Student: A glutamate near the target's C terminus sits among a tyrosine and arginines from the binder. What surrounds it?

The target is a DUF3489 domain-containing protein from Roseobacteraceae: MAKSRQTKTDKVREMLSRPQGSSLESICKATGWQSHSARAVLSGFRKAGYTVVRSTDGKNNKTRSVYRITASPEMAT

The starting nanobody is: DVQLQASGGGSVQAGGSLRLSCVASQNINNFLDMGWYRQVPGSQRERVALIGRTKTKYAGSVEGRFTISRDNAKNSIYLQMNNLKPEDSAVYYCRALSYRSYWGQGTQVTVSS

Predicted starting complex, target first:
């Protein structure tokens, strides 16, 4: 198995590109980042042209938001 | 870690048709989008068609003639190319996007008048 060469930012973009997305908590756990750093990275994705949406999932997931990337810059233009 | 195998290219007379296939080594639902690009020597690779989760997008020069499609069960996307013109001659590349772009090797399409 080849070693991963991705940065933490790349990892977050991958997590959010999956159909299920990821919560902010999961992002912070995966990266070791504080919440404000994770939010700054999500803002950076939007500035780069990615469509980043926030939603809530399930009945008991009301206190936790799920973030997903739904379009690449090329698809959005 | 992601491999894309493009096939279906060949030589055809103007007005003819070809169908390109691209098979991914992973579940294509994991990609944000996939697509077809083409390149002639000395030029930049240009976008031909994209397929995302809910949308498709085409270059103006191919709209109405080319159709991109996806078969999740076969981990494949396709490009149906109808009414081919000499200007469509190029190497066609399959691309899949996650955190980065992954590219296939390409398949040559040659359209003679």
């Amino acid at each position: 198995m080849a070693k991963s060469r991705q940065t933490k930012t790349d990892k977050v973009r991958e997590m959010l590109s999956r159909p299920q997305g990821s919560s902010l908590e999961s992002i912070c756990k995966a990266t070791g980042w504080q919440s404000h750093s994770a939010r700054a990275v999500l803002s950076g994705f939007r500035k780069a042209g990615y469509t980043v949406v926030r939603s809530t999932d399930g009945k008991n997931n009301k206190t936790r938001s799920v973030y997903r990337i739904t379009a690449s810059p090329e698809m959005a233009t | 870690d992601v491999q894309l195998q493009a096939s279906g290219g060949g030589s055809v007379q103007a007005g003819g048709s070809l169908r390109l296939s691209c098979v991914a080594s992973q579940n294509i639902n994991n990609f944000l989008d996939m697509g077809w690009y083409r390149q002639v020597p000395g030029s930049q690779r240009e976008r031909v068609a994209l397929i995302g989760r809910t949308k498709t997008k085409y270059a103006g020069s191919v709209e109405g003639r080319f159709t991109i499609s996806r078969d999740n069960a076969k981990n494949s996307i396709y490009l149906q190319m109808n009414n081919l013109k000499p200007e469509d001659s190029a190497v066609y590349y399959c691309r899949a996007l996650s955190y980065r772009s992954y590219w296939g090797q390409g398949t040559q399409v040659t359209v003679s008048s």

Tutor: That is target E74, numbering each chain sequentially rather than by an antibody scheme. It hydrogen-bonds to binder Y37 and forms salt bridges with binder R47 and R95. CDR2 covers neighboring M75, CDR1 meets the target strand around I69, and CDR3 reaches the helix carrying D10 and E14. All structures and outcomes here are computed, not measured.

Student: Take N30L/L50R/K57Y. N30 in CDR1 grazes target S17 and P19. In CDR2, L50 rests against target E74 and M75, while K57 hydrogen-bonds to E74's backbone and T77. Is binding preserved?

Tutor: No, predicted binding falls sharply, and no reliable pose emerges. Disturbing both CDR2 contacts may be responsible, but no substitution is isolated.

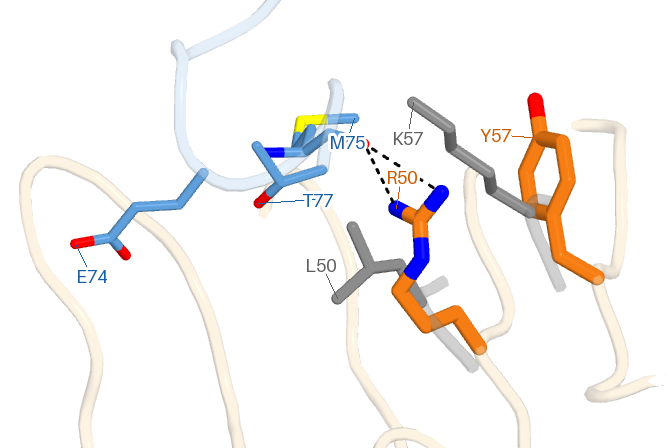
L50R and K57Y near target E74, M75 and T77, with old side chains gray, new ones orange and target residues blue. Here and below, any dashes link polar atoms that lie close in one sampled model; only those that persist from model to model count as bonds in the text.

Student: D33 in CDR1 hydrogen-bonds to target S72, and G52 in CDR2 skims M75. Does D33W/G52Y gain or lose affinity?

Tutor: It likely loses a great deal, and its placement is uncertain. Large rings may not fit where small residues sat.

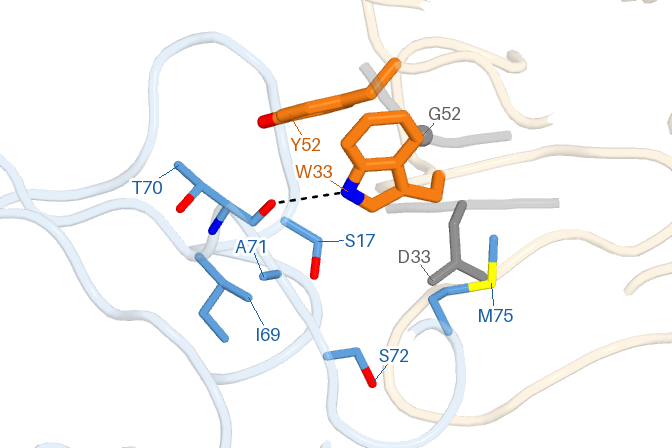
D33W and G52Y near target S72 and M75.

Student: L32 in CDR1 nestles against target Y50 and I69 through S72; K55 in CDR2 brushes M75. Does L32V/K55I bind less well?

Tutor: Yes, far less well in the prediction. Without a trustworthy pose, the contacts cannot say why.

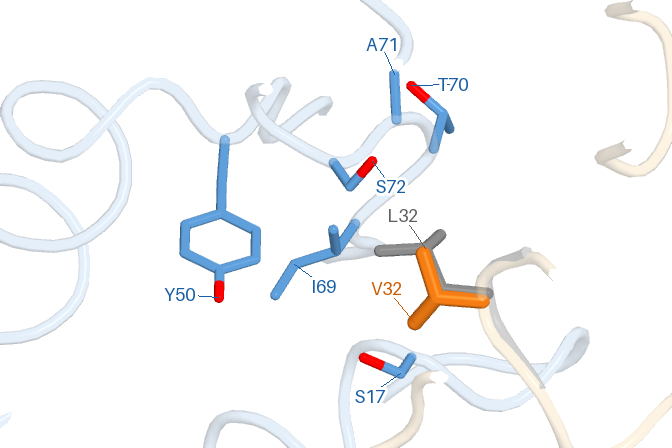
L32V, laid onto the earlier design's pose, near target Y50, I69 and S72.

Student: What change is expected for I51L/Y99H? I51 in CDR2 hardly reaches target M75. Y99 in CDR3 lies along target Q6, D10 and E14, its backbone hydrogen-bonded to R13.

Tutor: A decrease in predicted affinity. H99 keeps the backbone bond but leaves Q6, and binder K57 loses a bond to target T77. The smaller ring probably covers less surface.

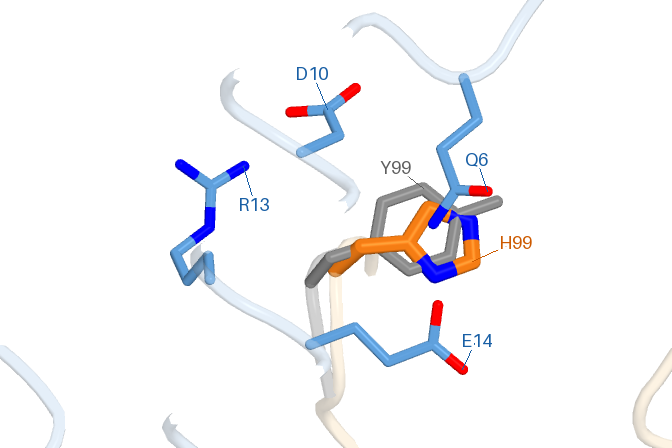
Y99H beside target Q6, D10, R13 and E14.

Student: N29R/L32V/R95M alters CDR1's slight touch on target P19, the leucine by the strand, and CDR3's salt bridge to E74. Is it a downgrade?

Tutor: No, a predicted lateral move. V32 keeps target I69 and adds S17, though it leaves Y50 and T70. M95 loses E74, as does binder Y37. So valine at 32 can be tolerated, and this salt bridge seems dispensable here.

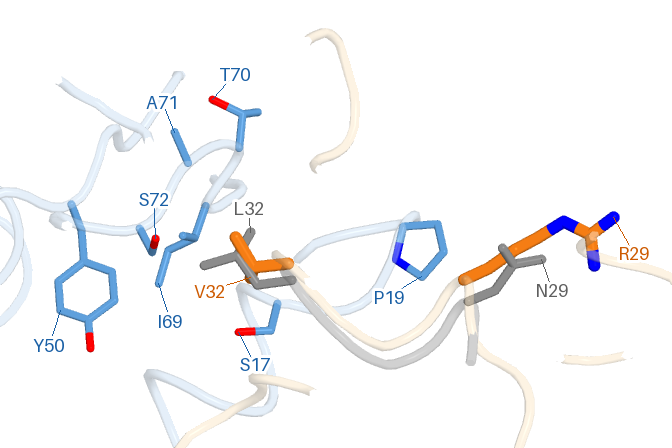
L32V and N29R near target S17, P19 and I69.

Student: R53 in CDR2 bonds to target S17's backbone and leans on P19. With K55 by target M75 and Y99 on the helix, is R53Y/K55N/Y99F worse or better?

Tutor: Worse, as modelled. Y53 keeps the bond and N55 contacts M75, but F99 loses target E14 and the R13 bond, a plausible cause.

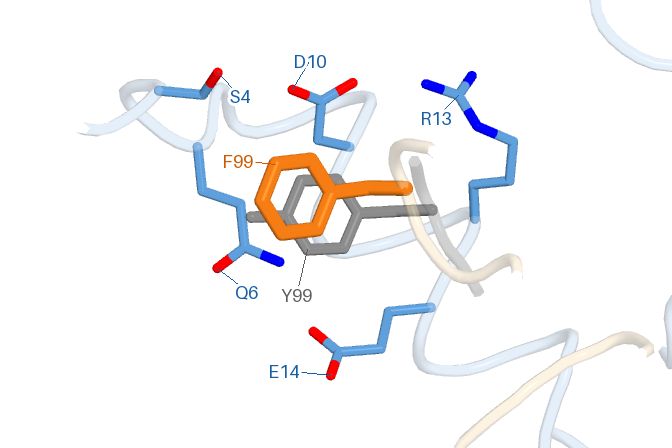
Y99F beside target Q6, D10, R13 and E14.

Student: D33F/R53W/K57H replaces the hydrogen-bond partners of target S72, S17 and T77. Does binding survive?

Tutor: It is predicted to drop steeply, with no dependable pose. Exchanging these polar contacts for rings together may be too disruptive.

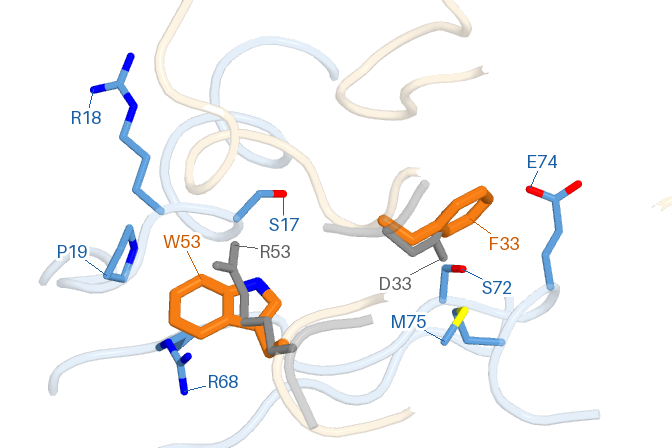
R53W and D33F near target S17, P19 and S72.

Student: N30D/K55R changes residues that only graze target S17, P19 and M75. Gain or loss?

Tutor: A likely gain, making this the best design so far. R55 settles against M75, and binder Y37 lies closer against target E74, while D30 stays peripheral. Arginine's longer reach may help, though it is not isolated.

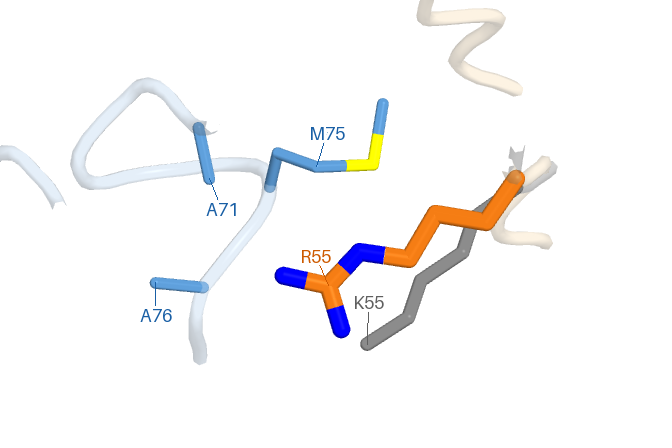
K55R near target A71, M75 and A76.

Student: From there, D30N/Y99I reverts the residue skimming target S17 and R18 and replaces the ring on the helix. Is binding weaker?

Tutor: Yes, the prediction is much weaker. N30 has no stable contact, and I99 keeps target D10 and E14 but loses Q6 and the R13 bond. A short, branched side chain probably cannot span this surface.

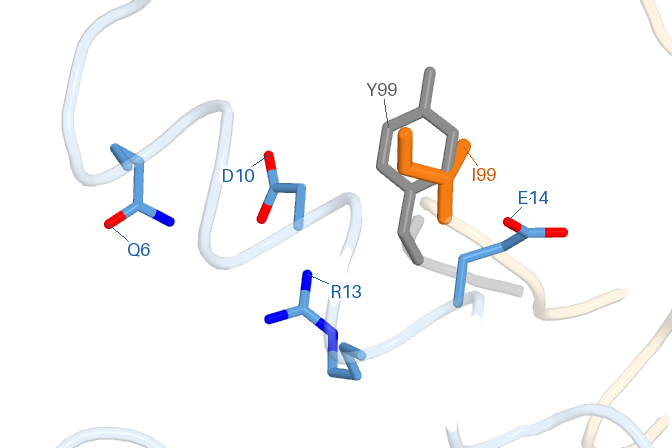
Y99I beside target Q6, D10, R13 and E14.

Student: R95 pairs with target E74, while R100 in CDR3 has no lasting contact. What is expected of R95H/R100Q?

Tutor: Lower predicted affinity. Neither new residue engages the target, and binder Y37 lets go of E74. Methionine also gave up the bridge without a net cost, so that loss alone does not explain it.

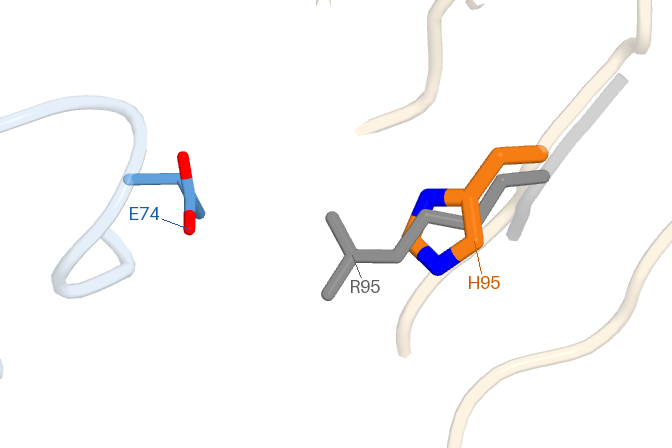
R95H near target E74.

Student: D33P/R55N/R95Y changes the partners of target S72, M75 and E74. Should we consider it a downgrade?

Tutor: Yes, a large predicted one, lacking a credible pose. Proline cannot make aspartate's side-chain bond and may distort CDR1, but the other substitutions could contribute.

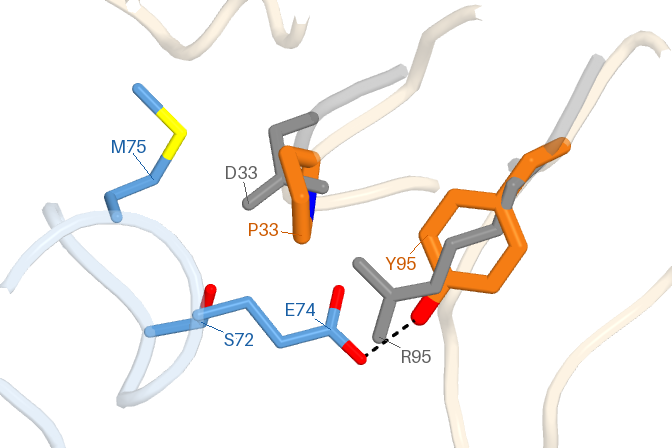
D33P and R95Y near target S72, E74 and M75.

Student: D30N/Y99W again changes the residue near target S17 and R18 and the tyrosine along Q6, D10 and E14. Worse or better?

Tutor: Better in the prediction, and now the best design so far. W99 keeps all of tyrosine's contacts, including the R13 bond. The isoleucine variant also carried D30N, so position 99 separates the two. The broad indole probably covers the helix more fully.

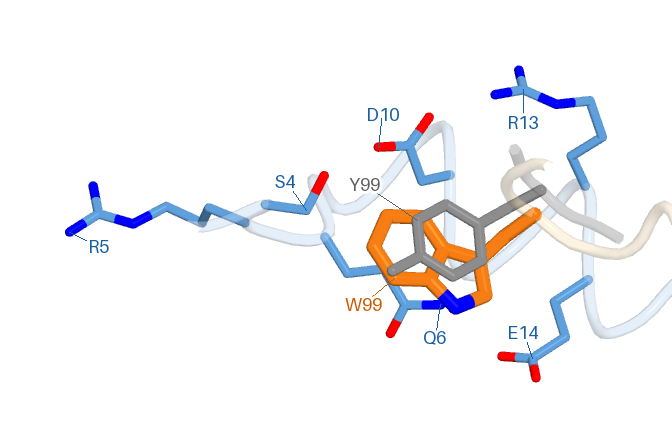
Y99W beside target Q6, D10, R13 and E14.

Student: L32 still fits against target Y50 and I69, and K57 bonds to E74 and T77. Is binding preserved with L32M/K57T?

Tutor: No, modelled binding is greatly reduced and the pose is unresolved. Threonine may be too short to replace lysine, or methionine may fit poorly.

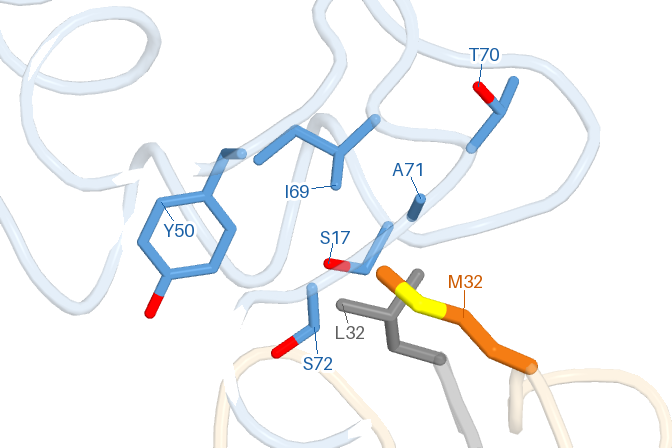
L32M near target Y50, I69 and S72.

Student: K57R/W99R changes that same lysine and the tryptophan on the helix. Does affinity rise or fall?

Tutor: Likely neither. R57 bonds to the backbone of target M75 and T77. R99 loses Q6 but keeps the R13 bond and forms a salt bridge with E14, which may offset approaching the positive target K11.

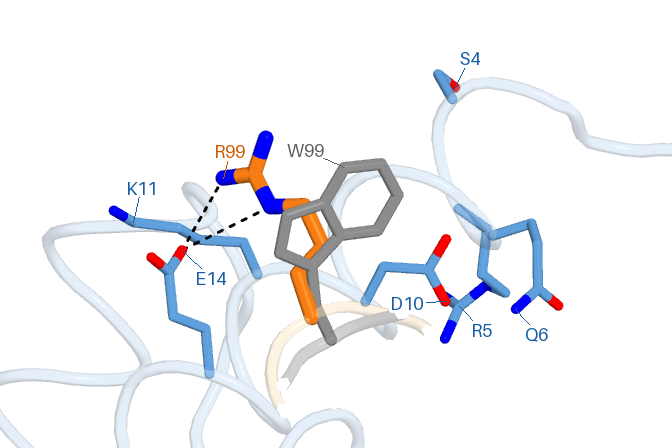
W99R near target D10, K11 and E14.

Student: I51 grazes target M75, R95 pairs with E74, and L97 in CDR3 brushes S72. Does I51V/R95L/L97N bind less well?

Tutor: No, about as well by prediction, so it is not adopted. L95 scarcely reaches E74, but N97 hydrogen-bonds to it and contacts S72, perhaps compensating.

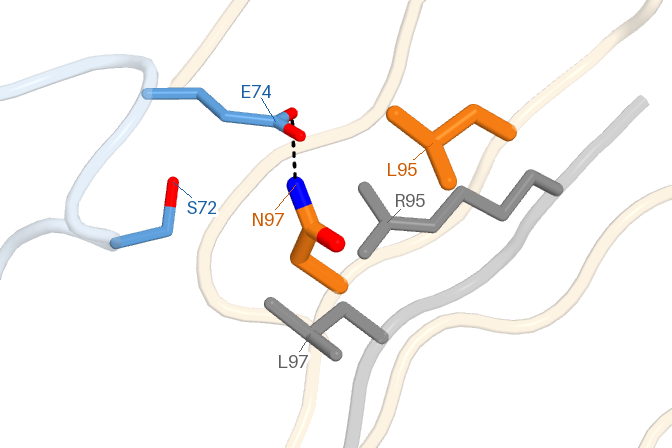
L97N and R95L near target S72 and E74.

Student: R55 lies against target M75, bonding to its backbone, and W99 spans Q6 to E14. What change comes with R55N/W99F?

Tutor: A large predicted decrease. N55 touches M75 without the bond, and F99 again loses E14 and the R13 bond. These residues also appeared together earlier, so their effects remain entangled.

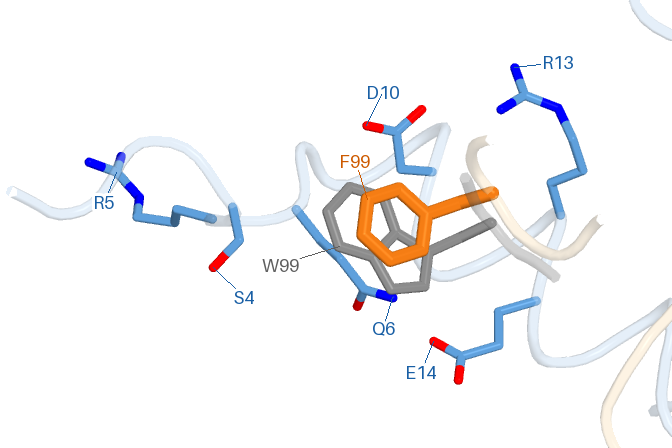
W99F beside target Q6, D10, R13 and E14.

Student: L32 meets the target strand, R53 holds target S17 and P19, and T54 in CDR2 makes no consistent contact. Is L32I/R53F/T54D a downgrade?

Tutor: No, a predicted upgrade, and the best design so far. I32 trades T70 for S17, F53 moves onto target R68 and T70, and D54 stays clear. Better nonpolar coverage of the strand may explain it, though no substitution earns sole credit.

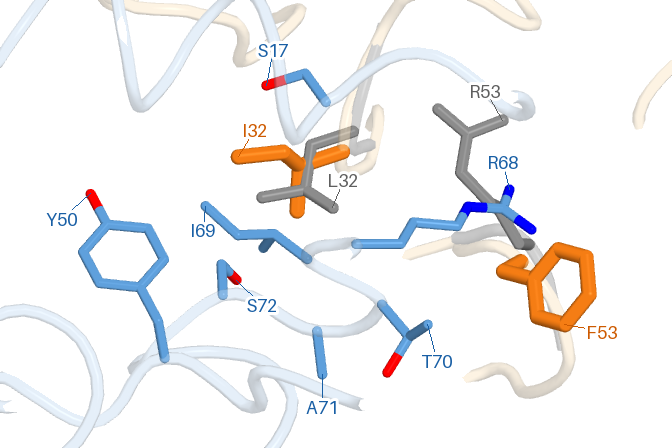
L32I and R53F near target S17, R68, I69 and T70.

Student: In CDR3, L97 skims target S72, and S98 skims R13, E14 and S17. Is L97F/S98N worse or better?

Tutor: Much worse, as computed. F97 gains contact with target Y50 and S72, and N98 stays marginal, so the contacts do not explain the drop.

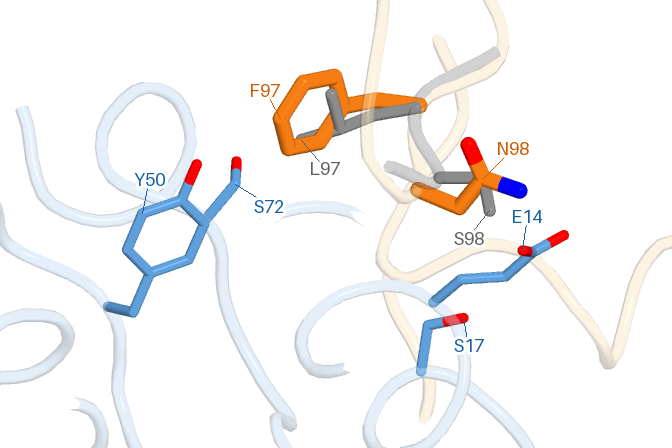
S98N and L97F near target E14, S17, Y50 and S72.

Student: I32 sits against target Y50 and I69, D33 bonds to S72, and R100 grazes A2 and K3. Does I32V/D33P/R100Y preserve binding?

Tutor: No, predicted binding is far lower, with no convincing pose. Valine was tolerated once, whereas every variant replacing D33 loses its pose, so I suspect the proline.

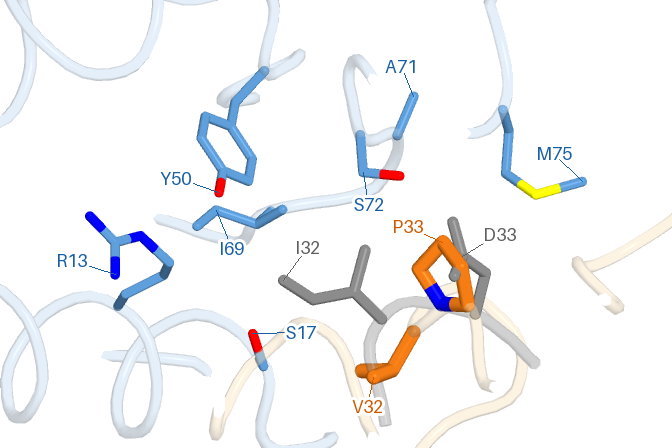
I32V and D33P near target Y50, I69 and S72.

Student: Which design is best overall?

Tutor: The one carrying L32I/R53F/T54D/K55R/Y99W. It has a confidently modelled interface and is predicted to bind far better than the start.

Its sequence is: DVQLQASGGGSVQAGGSLRLSCVASQNINNFIDMGWYRQVPGSQRERVALIGFDRTKYAGSVEGRFTISRDNAKNSIYLQMNNLKPEDSAVYYCRALSWRSYWGQGTQVTVSS

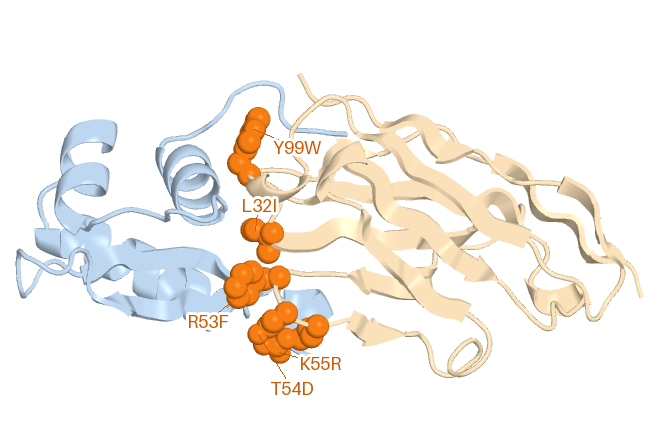
The final complex, with target pale blue, binder pale orange and side chains differing from the start as orange spheres.

Student: What does this target want from a binder?

Tutor: The predictions favor tryptophan at binder 99, spanning target Q6, D10 and E14 with a backbone bond to R13. Arginine may serve, but variants with histidine, phenylalanine or isoleucine there fare worse.

Along the target strand, they favor isoleucine or leucine at binder 32, phenylalanine at 53, and aspartate at 33 bonding to target S72.

Around target E74 and M75, they favor keeping binder Y37, R47 and L50, with arginine at 55 and a long, positive side chain at 57. Binder R95 can be replaced in some combinations, and Y37 and R47 are never varied.

They disfavor rings or proline at 33, rings or threonine at 57, and L97F/S98N, although these verdicts all rest on combined substitutions.